# Mutating an antibody against a DUF4325 protein

The target is a DUF4325 domain-containing protein from Bacillales, and the sequence used here may be just one domain of it. The binding site spans a largely hydrophobic patch on its helices and the neighboring strands and loops. The binder is an antibody Fv, made of paired heavy and light variable domains. Every structure and outcome here comes from prediction, and none has been measured.

Target sequence: MVIQITDHVNHCVTNADGDIIRNLILGELLNENIVTVSFKNVLGVSSSFMNSAFIALLDDVSFEVIKKHLKIVHSTKTINDMMKKGVESV

Starting antibody: VH: EVQLVQSGAEVKKPGASVKVSCKASGYTFTSYAMHWVRQAPGQGLEWIGYISIKYGLITYRRKFQGRVTMTADTSTSTVYMELSSLRSEDTAVYYCARAGDKNDPVSPLAYWGQGTLVTVSS VL: DVQVTQSPSSLSASVGDRVTITCRSSQSSDFPFGYSSFSWYLHKPGKAPQLLIYEEDKRASGVPDRFSGSGSGTDFTLTISSLQPEDFATYYCQQIYGDIYTFGQGTKVEIK

Predicted complex (target, then binder):
């Protein structure tokens, strides 16, 4: 499954924006399905969005499930750095 | 049964463009991403980018951004790669390669075309 | 930008020898949100490249048992347990990180 972020949220700012994306991802990860998330046309993201969409996945699935099944495409250095910092804070 | 048949060799002058085609058969054309890889004489393999029709995704290696365009024609099951502003360093064999998994546009490259020699000479 | 470096750049070996080729990537595979996959390809002059190993240690369809892959993190290895005459070729490792593919520079294996 491929999730285009801009198909589901208008902005990547709030925890609520992140929760929408997290629930789509989590539905696939709980079945151990491959899921690809695309940042195509995403102009910017907040730390609240990133924590709710991605970091909070670790509350429900293991590190190894995420590593093996969650793919991210069309990302930027800034987005990748935010994910790295978020993982380091857990 | 998966077959990728590429267009024939091209000779171009510096500054021109080249458009290489890759005709696919033996599978559901729109379900698998198509990648392009080149090999210059005496050099290794170099990935250029991919197009996925099913997911509406196109990604190019940064080095080629602005010079490469990938398109597809679903009526003929053909992918095209156009490289503009050609230089002598662009002389290479260009391969199309299909991703291995219909659900994963960034899976390993399981099927390859025969290659197209593009020669850029003044 | 990911960099992938193979070692050695070339080697000569006899039929029946055990051959090992190594790859090192600047991008670790041990991070959950940067999916990474490591593959090996074989390339003979005048032929298209052929996928040998994917996802670090899985053999592609039709690939003989003598080919095996291993590794994790930044260090990956292709092993040919008993070199055959048809195995002379250039071998490429490749890392997929996100949606960017990076090949190593290649290792030429020559049969004595």
């Amino acid at each position: 499954m491929v999730i285009q972020i801009t198909d589901h949220v208008n902005h990547c700012v709030t925890n609520a924006d992140g929760d929408i994306i997290r629930n789509l991802i989590l539905g696939e990860l709980l079945n151990e399905n491959i899921v690809t998330v695309s940042f195509k046309n995403v102009l910017g993201v907040s730390s609240s969005f990133m924590n709710s969409a991605f970091i909070a996945l670790l509350d429900d699935v293991s590190f190894e499930v995420i590593k093996k099944h969650l793919k991210i495409v069309h990302s930027t250095k800034t987005i990748n750095d935010m994910m790295k910092k978020g993982v380091e804070s857990v | 049964e998966v077959q990728l048949v590429q267009s024939g060799a091209e000779v171009k002058k510096p500054g021109a463009s080249v458009k290489v085609s890759c005709k696919a058969s033996g599978y559901t054309f729109t379900s698998y991403a198509m990648h392009w890889v080149r090999q210059a004489p005496g050099q290794g393999l170099e990935w250029i980018g991919y197009i996925s029709i099913k997911y509406g995704l196109i990604t190019y290696r940064r080095k080629f951004q602005g010079r490469v365009t990938m398109t597809a024609d679903t009526s003929t099951s053909t992918v095209y790669m156009e490289l503009s502003s050609l230089r002598s360093e662009d002389t290479a064999v260009y391969y199309c390669a299909r991703a291995g998994d219909k659900n994963d546009p960034v899976s390993p490259l399981a099927y390859w075309g025969q290659g197209t020699l593009v020669t850029v000479s003044s | 930008d990911v960099q992938v470096t193979q070692s050695p750049s070339s080697l000569s070996a006899s039929v029946g020898d055990r051959v090992t080729i190594t790859c090192r990537s600047s991008q670790s595979s041990d991070f959950p949100f940067g999916y990474s996959s490591f593959s090996w390809y074989l390339h003979k002059p005048g032929k298209a490249p052929q996928l040998l190993i994917y996802e670090e240690d899985k053999r592609a369809s039709g690939v003989p048992d003598r080919f095996s892959g291993s590794g994790s993190g930044t260090d990956f290895t292709l092993t040919i347990s008993s070199l055959q005459p048809e195995d002379f070729a250039t071998y490429y490792c490749q890392q997929i990180y996100g949606d960017i593919y990076t090949f190593g520079q290649g290792t030429k294996v020559e049969i004595k």

Residues are numbered sequentially along each chain, not by an antibody scheme. At the start, the light chain's CDR-L1 loop lies against the helices, and CDR-L3 meets target Val73. On the heavy chain, CDR-H2 touches target Val2, Lys40, Val73 and His74, while CDR-H3 meets target Lys71. Each step mutates the current lead, the best design so far, and is compared with it.

1. What happens on mutating heavy isoleucine 58 to leucine, light phenylalanine 33 to isoleucine and light aspartate 99 to tyrosine? The variant is far less likely to bind, by the model, and is dropped. Originally, light Phe33 nestles among hydrophobic target residues including Phe54, Ile66 and Met83, light Asp99 rests on target Val73, and the backbone of heavy Ile58 hydrogen-bonds to target His74. The variant has no reliable modelled position, so its contacts are unknown and no one mutation can be blamed.

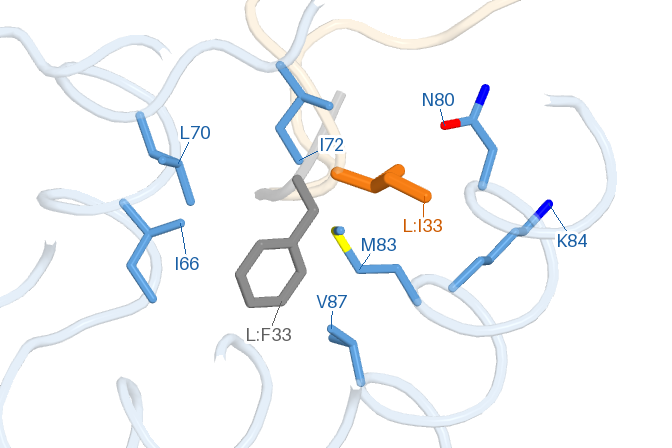
Light phenylalanine 33 to isoleucine, with the old side chain gray, the new one orange and target residues, including Ile66, Leu70 and Met83, blue. Dashes in these pictures mark polar contacts in a single prediction; the description keeps to bonds found in a majority of the models.

2. Does mutating heavy asparagine 103 to phenylalanine make a difference? Predicted binding is about the same, and the current lead stays. The asparagine only grazes target Met1, and the phenylalanine only grazes target Met1 and Val2. A large ring probably finds too little surface to cover at this edge of the site.

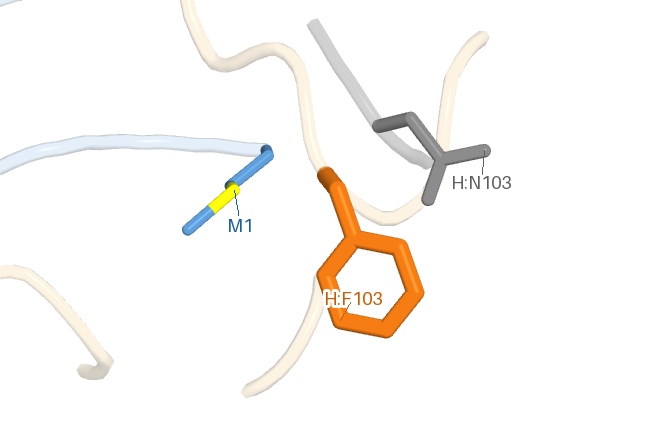
Heavy asparagine 103 to phenylalanine, beside target Met1.

3. What about heavy valine 106 to lysine with light aspartate 99 to threonine? The pair is predicted to weaken binding greatly and is not kept. Heavy Val106 lies against target Lys71 in the current lead, and light Asp99 against target Val73. A new positive charge could repel that lysine, but this is an inference, since the variant cannot be placed with confidence and both mutations arrive together.

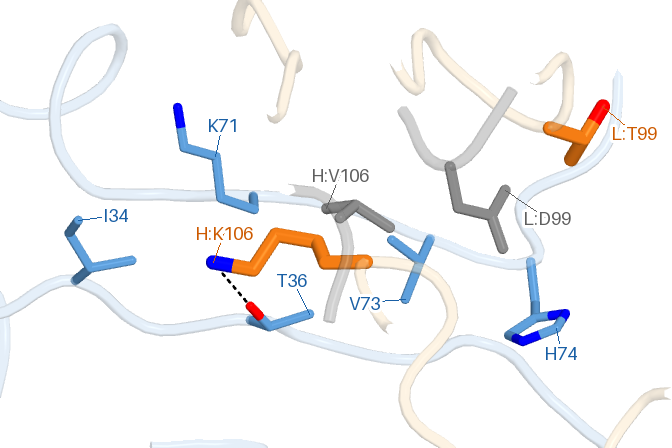
Heavy valine 106 to lysine and light aspartate 99 to threonine, with target Lys71, Val73 and His74.

4. How does the antibody respond to heavy tyrosine 55 to phenylalanine, heavy isoleucine 58 to serine and light aspartate 30 to isoleucine? It is far inferior by the score, so the current lead stands. Beforehand, heavy Tyr55 covers target Val2, heavy Ile58 bonds to target His74, and light Asp30 brushes target Phe63. No dependable complex emerges afterward. Heavy Ile58 bonds through its backbone, so any harm from serine might come through the shape of the loop.

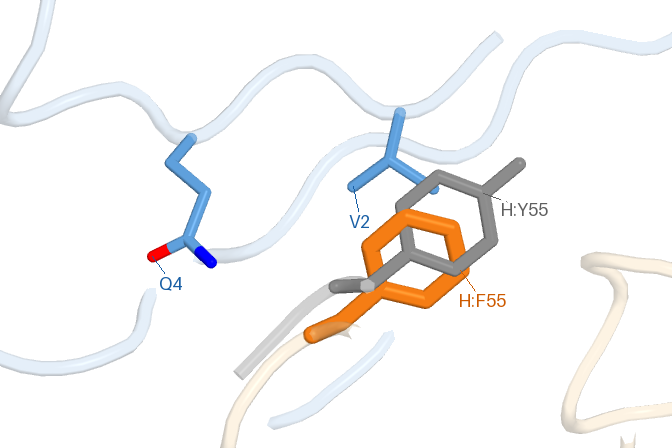
Heavy tyrosine 55 to phenylalanine, near target Val2 and Gln4.

5. What follows from heavy leucine 57 to serine, light aspartate 30 to serine and light aspartate 99 to tryptophan? Binding becomes much less likely, by the model, and the mutations are set aside. Heavy Leu57 and light Asp99 both lean on target Val73 in the current lead, while light Asp30 is peripheral. Serine at heavy 57 offers less hydrophobic surface and tryptophan may crowd the site, though the variant's placement is too uncertain to confirm either idea.

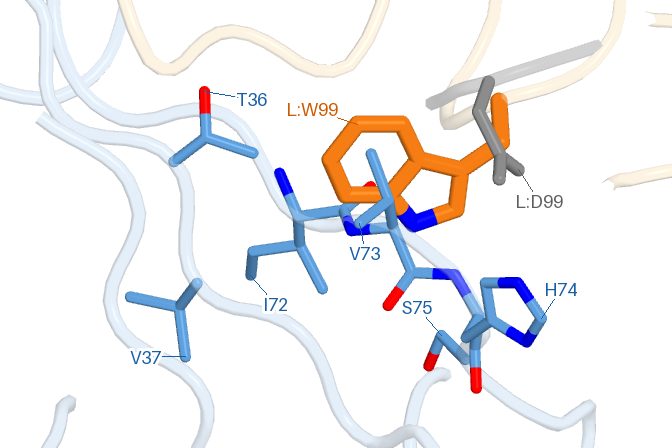
Light aspartate 99 to tryptophan, overlaid on the earlier design's pose, with target Ile72, Val73 and His74.

6. What does light phenylalanine 31 to lysine do? It leaves the design about level by the score and is not carried forward. The phenylalanine lies across target Met83, Lys84 and Val87, whereas the lysine makes no lasting contact. Despite its hydrophobic partners, this ring appears to add little overall.

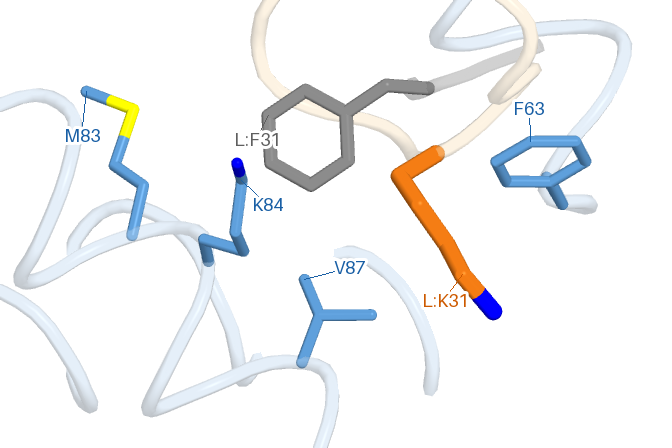
Light phenylalanine 31 to lysine, with target Phe63, Met83, Lys84 and Val87.

7. Does mutating light glutamate 56 to aspartate matter? It is predicted to strengthen binding, and the variant becomes the current lead. In CDR-L2, the glutamate has no stable partner on the target, but the aspartate forms a salt bridge with target Lys68. The charge is unchanged, so the shorter side chain probably positions it better. Heavy Pro105 also gains contact with target Val2.

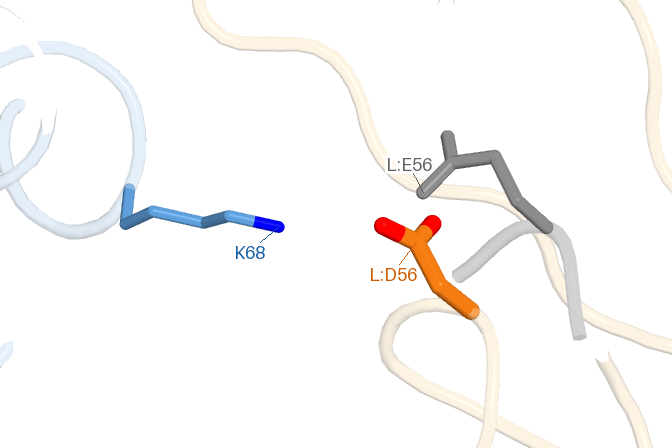
Light glutamate 56 to aspartate, beside target Lys68.

8. How does light phenylalanine 33 to valine fare? The model rates it less likely to bind, so phenylalanine stays. The ring reaches target Phe54, Ile55, Ile66, Leu70, Ile72, Met83 and Val87, while valine meets only target Asn80 and Met83. Its neighbors shift too: light Ser29 loses its hydrogen bond to target Lys67, and light Pro32 trades target Phe63 for Met83. Valine seems too small to fill this hydrophobic pocket and hold the loop in place.

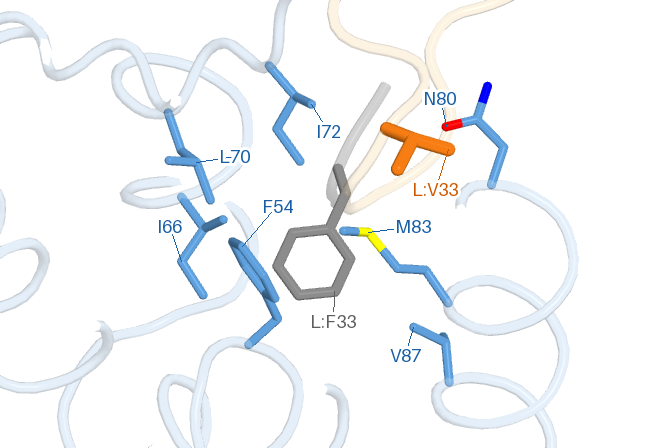
Light phenylalanine 33 to valine, with target Phe54, Ile66, Asn80 and Met83.

9. What comes of heavy serine 107 to methionine with light phenylalanine 33 to isoleucine? The result is inferior by the score and is discarded. Either residue at heavy 107 merely skims target Lys71. The isoleucine keeps target Phe54, Met83 and Val87 but misses the rest of the pocket. Light Asp99 gains a hydrogen bond to the backbone of target His74, while heavy Thr59 and light Ser29 lose their bonds to the target. Poorer pocket filling is a plausible cause, though not an isolated one.

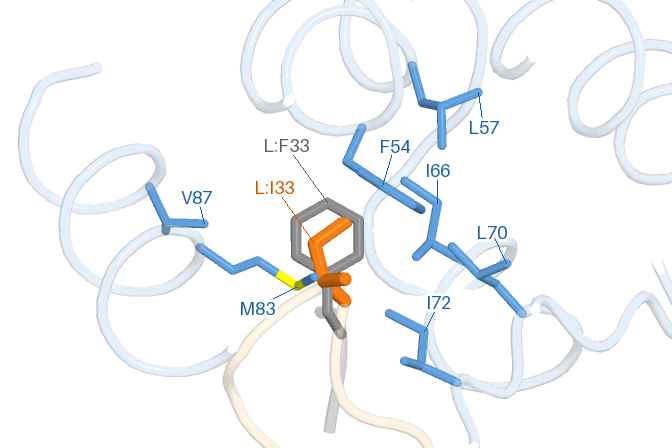
Light phenylalanine 33 to isoleucine, among target Phe54, Leu70, Met83 and Val87.

10. And heavy tyrosine 50 to leucine with light phenylalanine 33 to methionine? Together they are predicted to weaken binding, and neither is kept. Heavy 50 gives up a faint contact with target His74. Methionine reaches target Phe54, Ile66, Met83 and Val87 but not Ile55, Leu70 or Ile72, suggesting that a flexible chain replaces a broad ring only in part. Light Asp99 again gains its bond to target His74, while heavy Thr59 and Val106 lose hydrogen bonds.

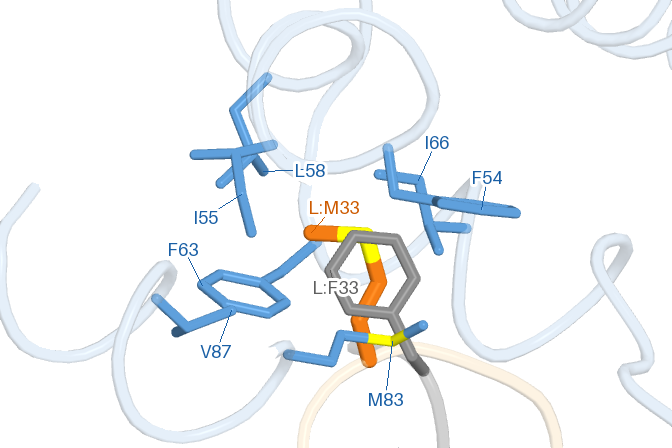
Light phenylalanine 33 to methionine, among target Phe54, Ile55, Ile66, Met83 and Val87.

11. What is the effect of heavy tyrosine 55 to phenylalanine, light phenylalanine 31 to serine and light aspartate 99 to glutamate? This variant is far more likely to bind, by the model, and takes over as the current lead. Heavy Phe55 still covers target Val2, and light Ser31 only brushes the helices where the ring used to sit. Light Glu99 keeps target Val73 and adds a hydrogen bond to the backbone of target His74, perhaps helped by its longer reach. Elsewhere, light Tyr35 picks up target Leu70, and heavy Pro105 leaves target Val2. The credit belongs to the combination.

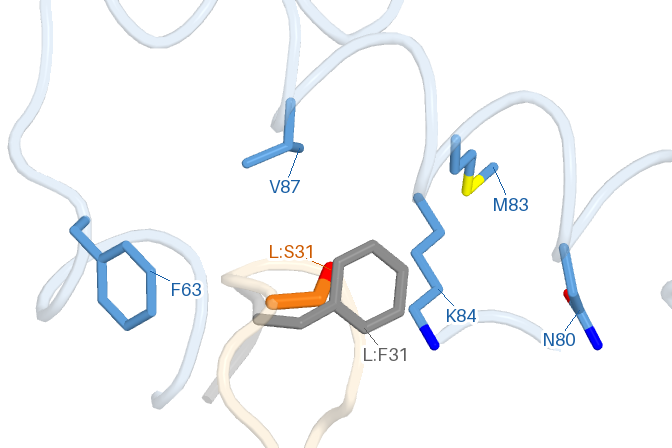
Light phenylalanine 31 to serine, with target Phe63, Met83, Lys84 and Val87.

12. Where do heavy asparagine 103 to aspartate, light tyrosine 35 to tryptophan and light glutamate 99 to aspartate leave the design? They make it far inferior by the score, and the current lead holds. Light Tyr35 spans target Lys68, Leu70 and Lys71, but tryptophan retains only Lys71, and light Pro32 loses its backbone bond with target Lys67. Heavy 103 stays marginal, and light Asp99 keeps the glutamate's contacts. The bulkier ring may therefore be unsettling CDR-L1, although it is not tested alone.

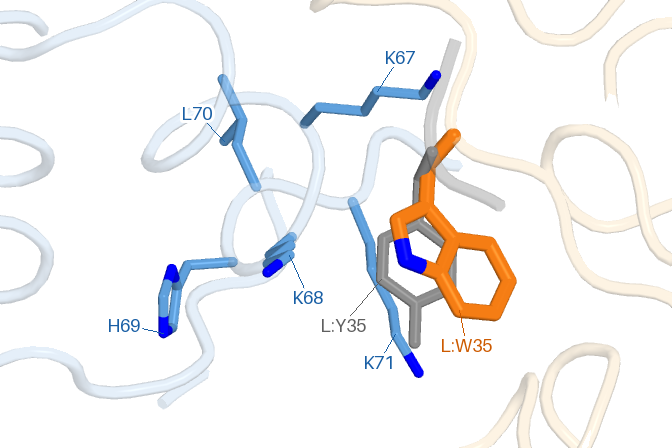
Light tyrosine 35 to tryptophan, along target Lys67, Lys68, Leu70 and Lys71.

13. How about heavy asparagine 103 to serine with light tyrosine 35 to valine? Much weaker binding is predicted, so the pair is dropped. Heavy Asn103 hardly touches the target, whereas light Tyr35 lies against target Lys68, Leu70 and Lys71. An aromatic face suits the long carbon stems of lysines, and valine may be too short to reach them. There is no trustworthy structure of the variant complex to check this against.

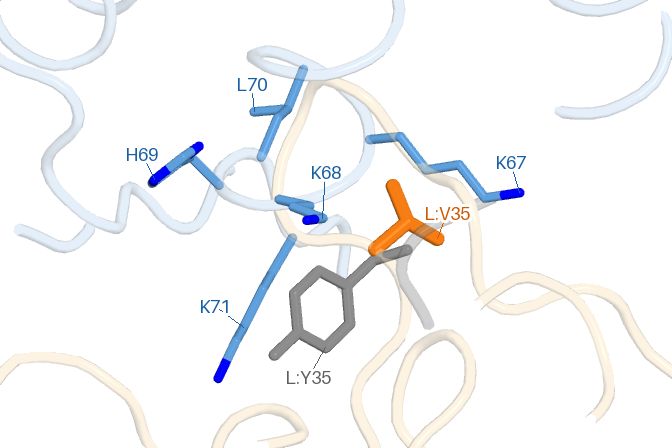
Light tyrosine 35 to valine, overlaid on the earlier design's pose, with target Lys68, Leu70 and Lys71.

14. What results from heavy leucine 57 to isoleucine, heavy aspartate 104 to threonine and light tyrosine 35 to tryptophan? By the model, the antibody is far less likely to bind, and nothing is carried forward. In the current lead, heavy Leu57 fits against target Lys40, Val73 and His74, and heavy Asp104 forms a salt bridge with target Lys71, which light Tyr35 also touches. Threonine cannot supply that charge, but the variant's position is unresolved and the effects cannot be separated.

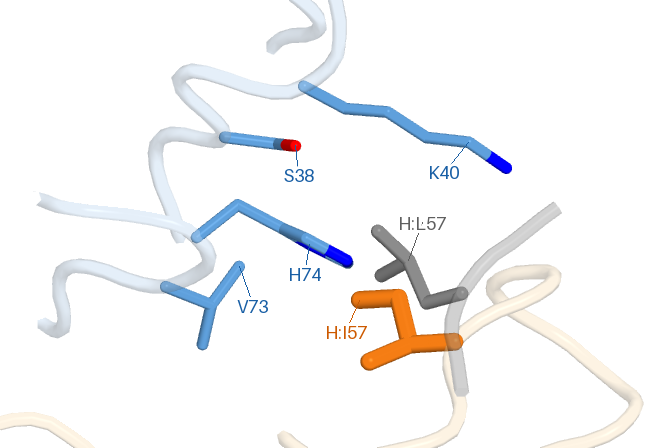
Heavy leucine 57 to isoleucine, with target Ser38, Lys40, Val73 and His74.

15. What does light glutamate 99 to histidine change? It is predicted to weaken binding sharply, so glutamate remains. The glutamate touches target Val73 and bonds to the backbone of target His74, while the histidine variant finds no convincing fit. This single mutation shows that the position is sensitive, probably because a rigid, mostly neutral ring substitutes poorly for a slender acid.

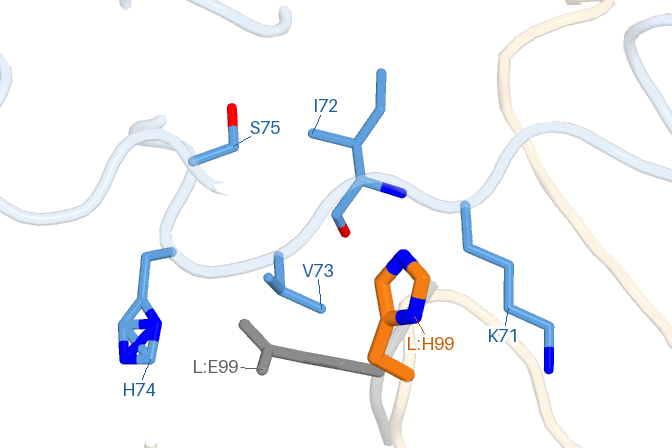
Light glutamate 99 to histidine, near target Lys71, Val73 and His74.

16. How do heavy serine 52 to phenylalanine and heavy phenylalanine 55 to tyrosine work out? The variant is superior by the score and becomes the current lead. Heavy Ser52 has no regular contact, while Phe52 just reaches target Val2. Heavy 55 rests on that valine with either ring, and light Tyr35 loses target Leu70. Extra cover around the valine may help, but the contacts do not clearly explain the gain.

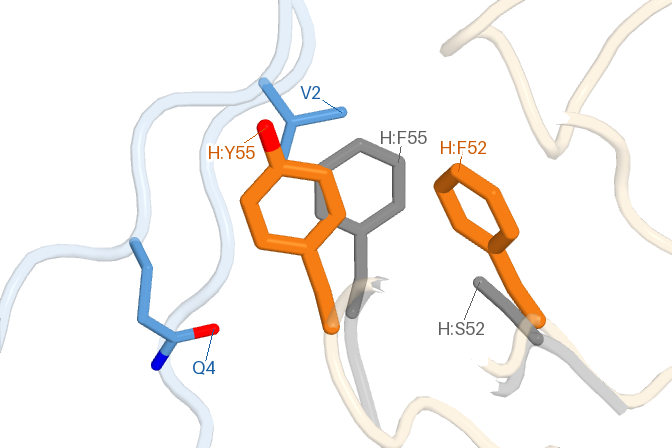
Heavy serine 52 to phenylalanine and heavy phenylalanine 55 to tyrosine, beside target Val2 and Gln4.

The design from step 16 ranks best overall and is far more likely to bind than the start, by the model, with a confidently predicted interface. It differs from the start by heavy Phe52 and light Ser31, Asp56 and Glu99.

Final antibody: VH: EVQLVQSGAEVKKPGASVKVSCKASGYTFTSYAMHWVRQAPGQGLEWIGYIFIKYGLITYRRKFQGRVTMTADTSTSTVYMELSSLRSEDTAVYYCARAGDKNDPVSPLAYWGQGTLVTVSS VL: DVQVTQSPSSLSASVGDRVTITCRSSQSSDSPFGYSSFSWYLHKPGKAPQLLIYEDDKRASGVPDRFSGSGSGTDFTLTISSLQPEDFATYYCQQIYGEIYTFGQGTKVEIK

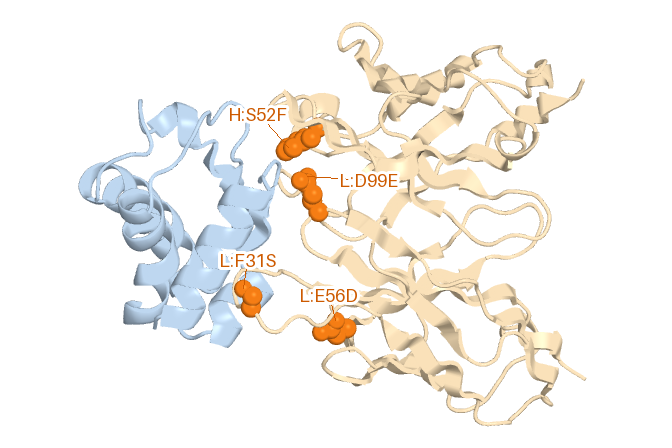
The whole final complex, with the target pale blue, the antibody pale orange and side chains that differ from the start as orange spheres.

On the light chain, the predictions favor phenylalanine at 33 to fill the target's hydrophobic pocket, and tyrosine at 35 against target Lys68 and Lys71. They also favor aspartate at light 56, within reach of target Lys68, and an acid at light 99 beside target Val73 and His74, with glutamate in the best design. Light 31 does not need a ring.

On the heavy chain, the favored design keeps an aromatic residue at 55 on target Val2, with Phe52 alongside. Heavy Leu57 covers target Val73, the loop around it hydrogen-bonds to target Lys40 and His74, and heavy Asp104 and Val106 hold target Lys71 by charge and packing. These preferences, like that for light Tyr35, rest on contacts and combined mutations, so they are less certain. The predictions argue against smaller or nonaromatic hydrophobic residues at light 33 and rings at light 99, and suggest caution in resizing light Tyr35, removing the acid near target Lys71 or putting a positive charge beside it.